Designing a minibinder against a bacterial Aha1-like domain

The target is a bacterial protein containing an Activator of Hsp90 ATPase homologue 1/2-like C-terminal domain.

Target sequence: MDNKQIEGNIFVPAHIDDVWRAWTTESGLRSFLAPECLMVPEPNGPFEIYFRPDAPLGERGSEGCRVMAVMPHDLLSFSWNFPPSLPHIRLQKTQVSLRFVPEGQGTRLYFLQTGWANDPDWDQGYAYFREEWLETSLPRLQYRFTHGPIDWNNPPDKQQLKSLAQ

The site lies mostly on beta strands, taking in the target's stretch from Arg66 to Met71, along with Leu75, Gln95, Ser97, Leu112 and Thr114. Loop residues such as Gln5, Pro43 and Asn44 border it. The 73-residue binder meets this surface mainly with its fourth strand and second helix.

Starting binder: MTLKEYVELLRIAYRLVRKHDGKSSTATYRDEEKGISLRADFDKDLVTISYKGDSFQVYFLNLSPLISQLELR

The two are predicted to dock like this:
């Protein structure tokens, strides 16, 4: 119960250098994760993903999240907070680690999110992020490397993402 | 670098920071046989970890959370 985690992995049909850049540059992040961001790939650099860049300041996405560790082409770790729709825990943070492993001509990406408190608001956030990461954000990375950068005016729908799941 | 190696390097860094006597602005650890070199900067609260020619940096406050998370695997 108190060791709850979100864990998954996906195959990305792209060289590890390209998958790494997708996570560690602002243009890379904009190509699959969100329309806008502020990211510096250094310890304590910002890792702010703006899912709703037109929303008021502080309500755009992951404001206040930061990079925790960077091992080039190997490991990226960052803090991750909760959406504005969960105002009681909005400022609380979990931690995410991504591991990048070559696999054939592509990359196996391992996702791990931990740091979950045990109460009803956090349970709601856990359920939200388990679905969001595993069924939307990670499949969008796969989509980006099979169909090109996401057009945020016409993002892939759930059925398109599901067909890419491998 | 394997996850096991990464966790071991972080643990060495954590011990280096915890053992510091507060008198100098730096502390170092070296194991030439394993290719490990660490330098903790107590003015910046930042440790540089070098292993077999690669290096990375971690702020002191992130050592324990990273160790705790990654050793679960």
């Amino acid at each position: 119960m108190d060791n709850k985690q979100i864990e998954g992995n996906i195959f990305v049909p792209a060289h590890i250098d390209d998958v790494w850049r997708a996570w560690t540059t602002e243009s890379g992040l904009r190509s699959f994760l969100a329309p806008e961001c502020l990211m510096v790939p250094e310890p304590n650099g910002p890792f702010e993903i703006y899912f709703r860049p037109d929303a008021p300041l502080g309500e755009r996405g992951s404001e206040g999240c930061r990079v925790m560790a960077v091992m080039p082409h190997d490991l990226l770790s960052f803090s991750w907070n909760f959406p504005p729709s969960l105002p009681h825990i909005r400022l609380q943070k979990t931690q995410v680690s991504l591991r990048f492993v070559p696999e054939g001509q592509g990359t196996r990406l391992y996702f791990l999110q931990t740091g979950w408190a045990n109460d009803p608001d956090w349970d709601q956030g856990y359920a939200y992020f388990r679905e969001e990461w595993l069924e939307t954000s990670l499949p969008r990375l796969q989509y980006r490397f099979t169909h090109g950068p996401i057009d945020w005016n016409n993002p892939p729908d759930k059925q398109q993402l599901k067909s890419l799941a491998q | 670098m394997t996850l096991k190696e990464y966790v071991e390097l972080l643990r060495i860094a954590y011990r280096l920071v915890r053992k510091h006597d507060g008198k100098s602005s730096t502390a170092t650890y070296r194991d030439e046989e394993k290719g490990i070199s660490l330098r903790a900067d107590f003015d910046k609260d930042l440790v540089t970890i070098s292993y077999k020619g690669d290096s990375f940096q971690v702020y002191f406050l992130n050592l324990s959370p990273l160790i705790s998370q990654l050793e679960l695997r």

Nothing here was measured in a lab: the structures and the effects on binding are all computed predictions. Each design mutates the best binder so far, called the incumbent, and is compared with it.

1. L3Q and D54N together are expected to hurt. In the starting binder, Leu3 on the first helix rests against the target's Arg99, and Asp54 on the fourth strand against its Met71. The mutant cannot be placed on the target with confidence, so there are no new contacts to read and neither mutation can be singled out. The starting binder remains the incumbent.

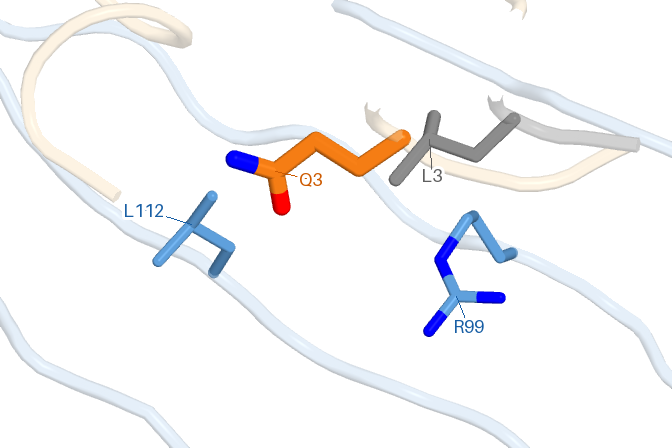
L3Q near target Arg99 and Leu112, with the old side chain in gray, the new one in orange and target residues in blue. Throughout, dashed lines are the polar contacts of just the one model drawn; the description keeps to bonds found in a majority of the models.

2. L70F, in the second helix, is expected to help a great deal. The leucine packs against target Leu75, while phenylalanine covers both Leu75 and Ser97, probably because its broad ring fills the space over the sheet more completely. Elsewhere, the binder's Met1 gains a backbone hydrogen bond to target Asp74, its Leu72 meets target Thr114, and its Pro65 trades a hydrogen bond to target Gln95 for packing. This design becomes the incumbent.

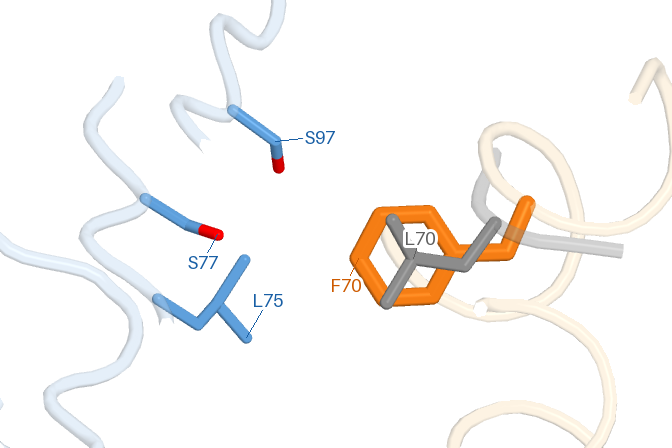
L70F with target Leu75, Ser77 and Ser97.

3. With F56V, the change is expected to hurt. Phe56, on the binder's fourth strand, lies against target Met71. The valine touches target Ala69 instead, and the binder sits in a different pose. Aromatic rings pair well with methionine, and a short, branched side chain may be unable to supply that support. Phe56 stays.

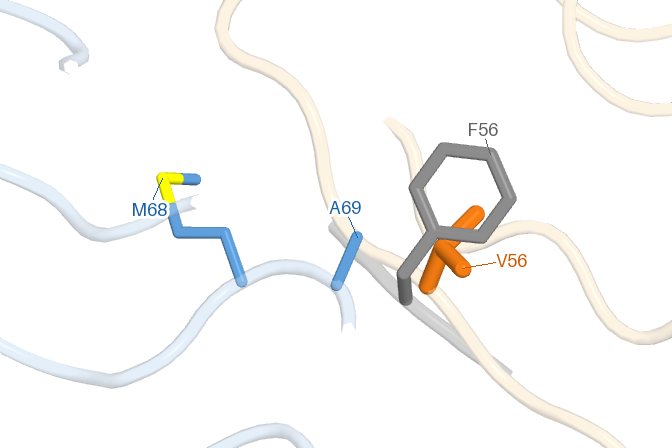
F56V with target Met68 and Ala69, the old binder laid onto the new pose.

4. Pairing P65V with R73Q is expected to help. In the second helix, valine keeps proline's contact with target Gln95 and adds Met68. At the binder's tip, glutamine gives up arginine's salt bridge to target Glu7 for a hydrogen bond to Gln5, while still leaning on Leu112. The binder's Gln69 loses a hydrogen bond to the target's Leu112 backbone, and its Leu72 leaves target Thr114. Either mutation could be responsible for the net gain, and both enter the incumbent.

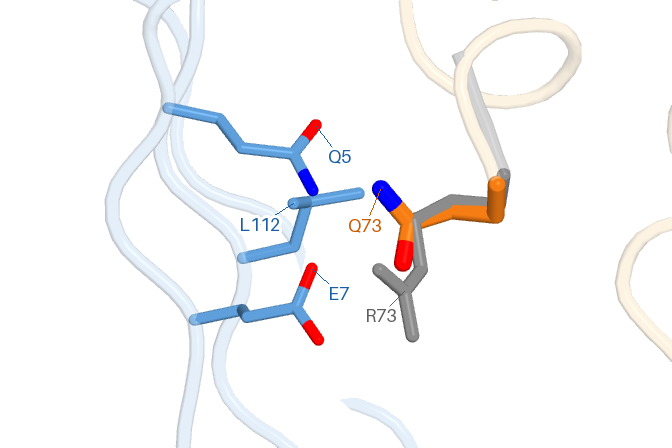
R73Q with target Gln5, Glu7 and Leu112.

5. L72I is expected to make no real difference. Leu72, at the end of the binder's second helix, only grazes target Asn3, Gln5 and Thr114. Isoleucine settles more closely against Asn3 and Thr114, but hydrophobic contact with these polar edge residues seems to be worth little. The incumbent keeps leucine.

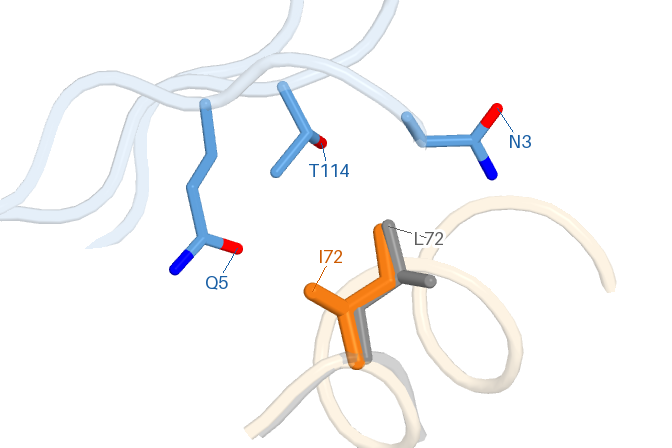
L72I with target Asn3, Gln5 and Thr114.

6. The combination of F56R, V58A, Y59W and L72V is expected to hurt badly. The binder shifts to another pose, where Arg56 hardly reaches target Met71 and Ala58 loses valine's light touch on target Met68 and Ala69. Trp59 lands on target Met71, whereas tyrosine lay against Pro43 and Asn44, and Val72 merely brushes target Gln92. Losing the Phe56 ring is a plausible contributor, given design 3, but the four effects cannot be separated. None is kept.

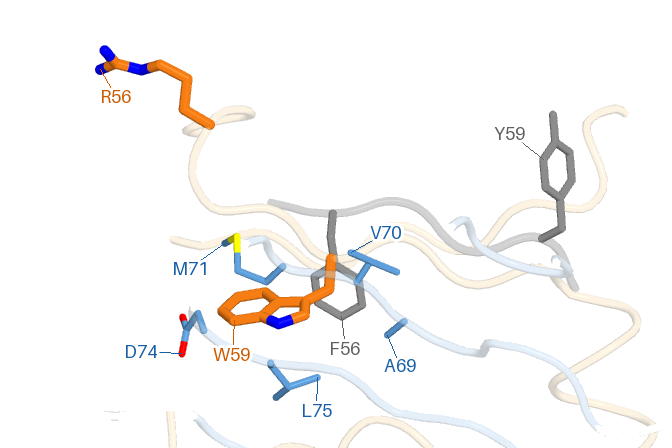
Y59W and F56R with target Ala69, Val70, Met71, Asp74 and Leu75, the old binder laid onto the new pose.

7. Q57F, on the fourth strand, is expected to hurt severely. Glutamine skims target Pro43, Met68 and Ala69, and phenylalanine packs properly against Pro43. A ring on a proline is usually a favorable pairing, so the contacts do not explain this result. The incumbent is unchanged.

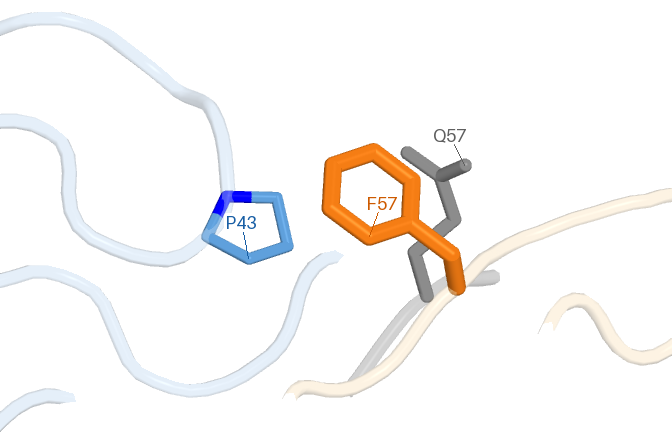
Q57F with target Pro43.

8. Next comes F70L, which is expected to hurt considerably. Where phenylalanine covers target Leu75 and Ser97, leucine makes only glancing contact with Ser97. This reverses design 2 in a newer background and supports the same inference: the patch favors the larger, flatter side chain. Phe70 stays.

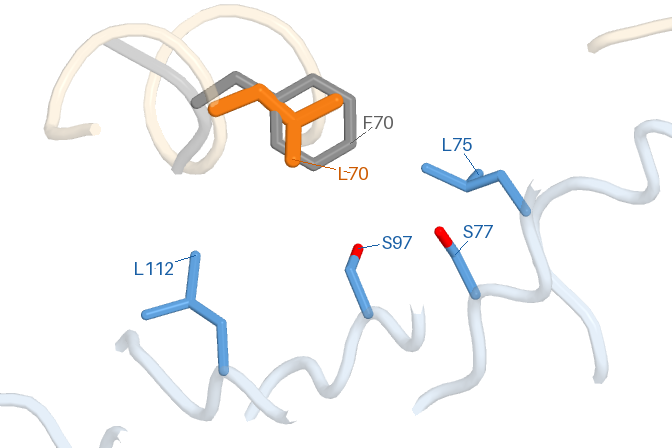
F70L with target Leu75, Ser77, Ser97 and Leu112.

9. Q69T is expected to hurt by a wide margin. From the binder's second helix, Gln69 hydrogen bonds to the target's Gln95 backbone, Ser97 and Thr114, and packs against Leu112 and Thr114. With threonine, no reliable bound arrangement emerges. Threonine is also polar, but it probably lacks the reach and the amide group needed to link these neighboring strands. The incumbent retains Gln69.

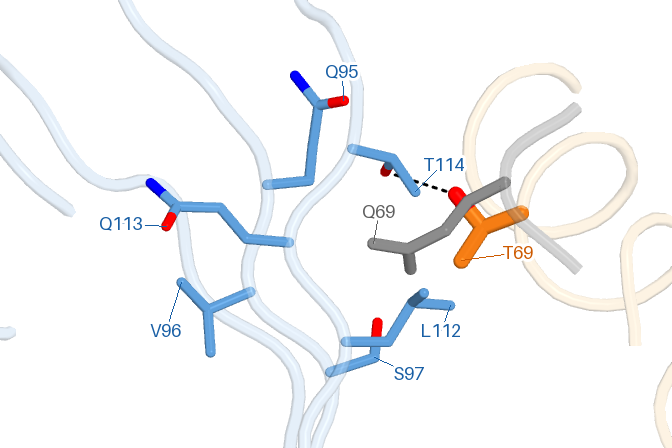
Q69T with target Gln95, Val96, Ser97, Leu112, Gln113 and Thr114.

10. N62D, early in the second helix, is expected to help. Aspartate keeps asparagine's packing against target Met68 and adds a salt bridge to target Arg66. The binder's Leu72 also returns to target Thr114. The two side chains are nearly identical in shape, so the new negative charge beside an arginine is the likely source of the gain. This is the new incumbent.

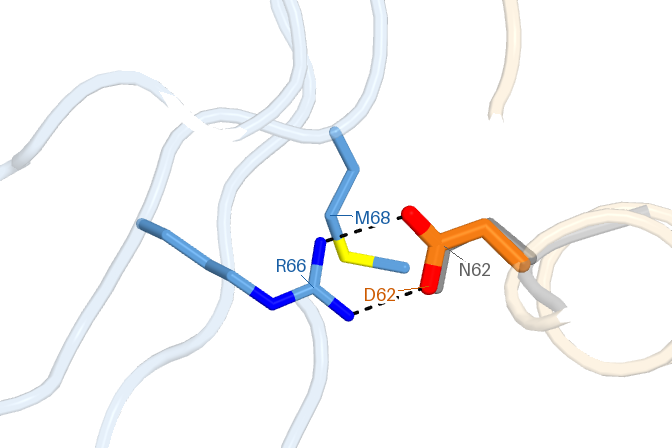
N62D with target Arg66 and Met68.

11. On its own, Q57Y is expected to hurt. Like phenylalanine in design 7, tyrosine replaces glutamine's faint contacts with packing against target Pro43. Again the added contact brings no predicted benefit, and the structure offers no clear reason. Gln57 stays.

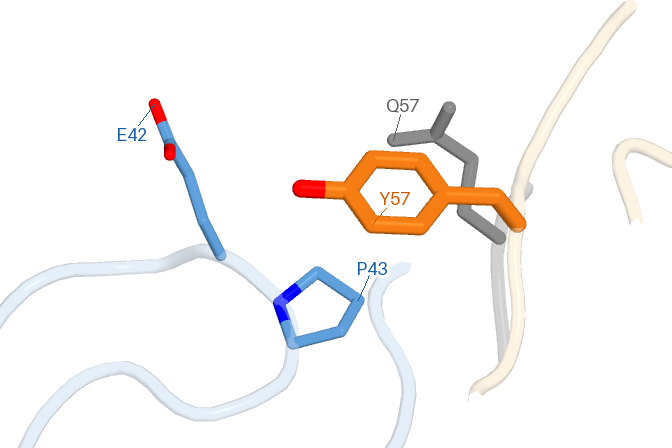
Q57Y with target Glu42 and Pro43.

12. Combining S55I with Q57Y is expected to hurt greatly. On the binder's fourth strand, Ser55 lightly touches target Val70, Met71 and Pro72, but isoleucine finds no lasting partner. Tyr57 only brushes target Pro43 and Met68, and the binder's Tyr6 loses its hydrogen bond to target Asp74. The strand may be seated less well, and the pair is dropped.

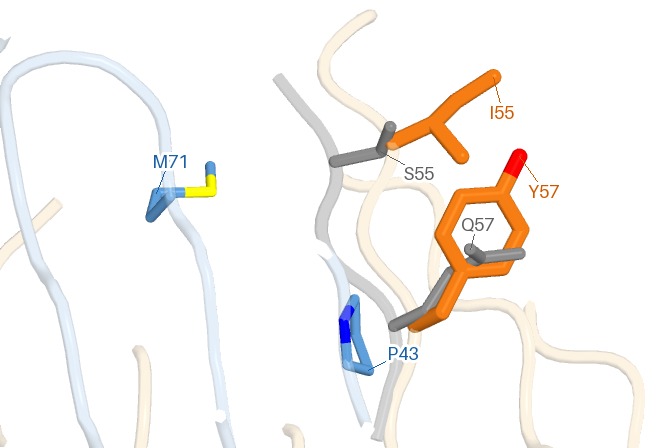
Q57Y and S55I with target Pro43 and Met71.

13. S55I, Q57Y, F60K and V65T together are expected to help. Tyr57 now packs against target Pro43 and Pro72 and forms a backbone-to-backbone hydrogen bond with target Val70. The binder's Phe56 spreads onto target Ala69 and Val70, and its Leu46 reaches target Pro43, although its Leu72 slips off target Thr114. Ile55 stays as peripheral as serine, Thr65 keeps valine's contacts with target Met68 and Gln95, and binder position 60 has no steady partner before or after. Only F60K and V65T distinguish this from design 12, so one or both may let the strand settle closer, though their own contacts do not show how. All four mutations join the incumbent.

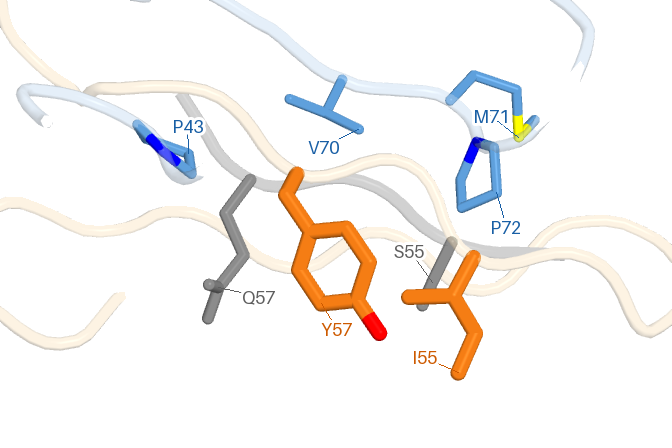
Q57Y and S55I with target Pro43, Val70, Met71 and Pro72.

14. The set L3F, F56M, Y59Q and Q73E is expected to hurt. Phe3 adds target Leu112 to the existing Arg99 contact, but Met56 keeps only target Met71, where phenylalanine also covered Ala69, Val70 and Leu75. Gln59 preserves tyrosine's contacts with target Pro43 and Asn44 and the backbone bond to Met68, yet loses Arg66. Glu73 gives up the hydrogen bond to target Gln5 and puts a negative charge near target Glu7, while the binder's Tyr6 leaves target Met71. Thinner packing and charge repulsion could both contribute, and the incumbent stands.

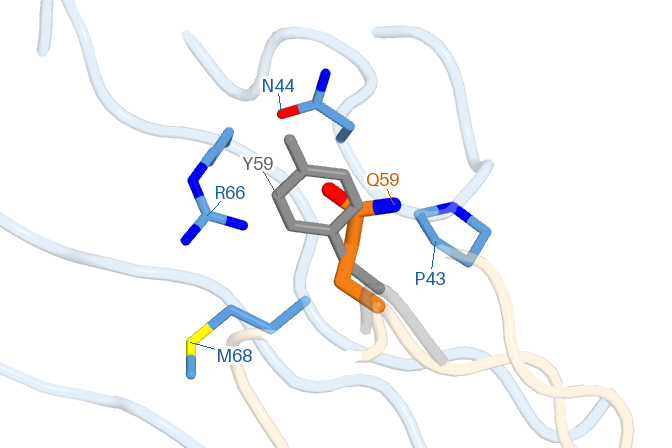
Y59Q with target Pro43, Asn44, Arg66 and Met68.

15. D62F with Q69I is expected to hurt heavily. Phe62 packs against target Asn44 and Met68 but cannot form aspartate's salt bridge to Arg66. Ile69 touches target Gln95 and makes none of glutamine's hydrogen bonds. The binder's Leu66 gains target Ala69, but its Met1 and Tyr6 release target Asp74, and its Leu46 leaves target Pro43. In line with designs 9 and 10, hydrophobic bulk seems a poor substitute for these polar pairings. Neither mutation is carried forward.

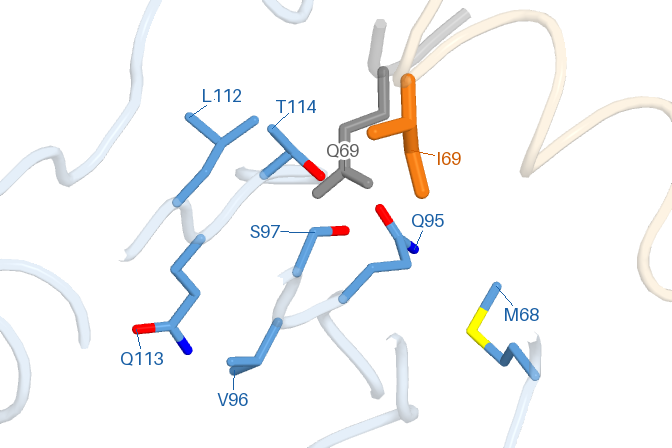
Q69I with target Met68, Gln95, Val96, Ser97, Leu112, Gln113 and Thr114.

16. Taken together, E5D, F56L, Y57Q and F70L are expected to hurt a great deal. Binder position 5, in the first helix, has no stable target contact either way. Leu56 retains only target Met71, and Leu70 only target Leu75. Gln57 just grazes target Pro43, losing Pro72 and the backbone bond to Val70. The same neighboring contacts vanish as in design 15, and the binder's Leu66 and Gln69 gain packing on target Ala69 and Gln95, respectively. Removing three aromatic rings probably leaves the surface poorly covered, though only F70L has been tested alone. The incumbent holds.

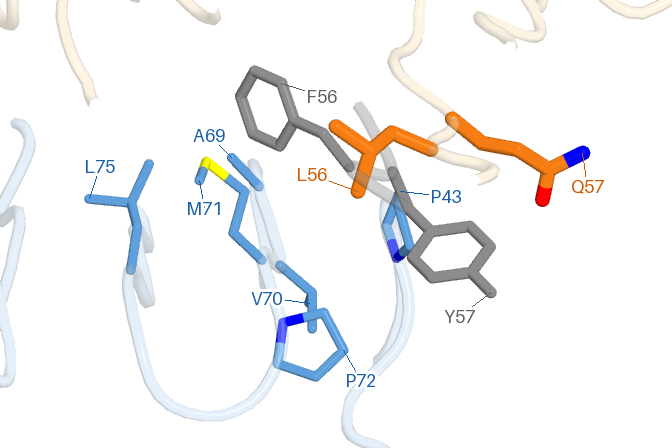
F56L and Y57Q with target Pro43, Ala69, Val70, Met71, Pro72 and Leu75.

The best binder overall is design 13, which carries S55I, Q57Y, F60K, N62D, P65T, L70F and R73Q. It is predicted to bind far better than the starting binder, and its interface is modelled with confidence.

Final binder: MTLKEYVELLRIAYRLVRKHDGKSSTATYRDEEKGISLRADFDKDLVTISYKGDIFYVYKLDLSTLISQFELQ

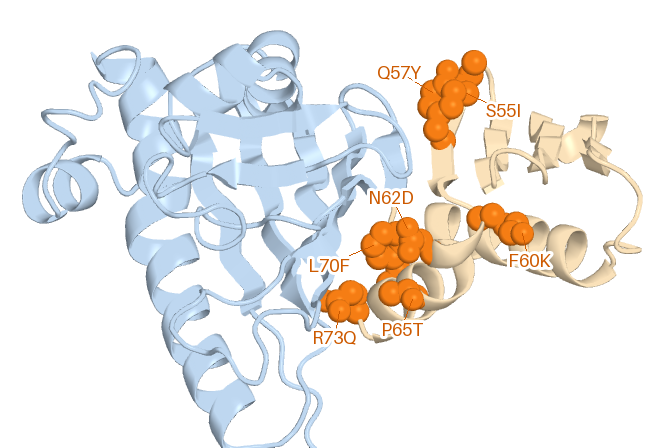
The whole final complex, with the target in pale blue, the binder in pale orange and side chains that differ from the start as orange spheres.

For this target, the predictions favor aromatic cover over the hydrophobic part of the sheet: binder Phe70 on target Leu75 and Ser97, and binder Phe56 across target Ala69, Val70, Met71 and Leu75. They also favor well-matched polar groups, with binder Gln69 bonding to target Gln95, Ser97 and Thr114, and binder Asp62 facing target Arg66. The binder's Tyr57 and Tyr59 attach its fourth strand to the target's backbone at Val70 and Met68, but Tyr57 is favored only in the company of the other mutations of design 13.

The predictions argue against smaller side chains at binder positions 56 and 70, replacing Gln69 with a short or hydrophobic residue, and adding a ring at position 57 in isolation. On weaker evidence, they favor a neutral polar residue at binder position 73 over an acid beside target Glu7.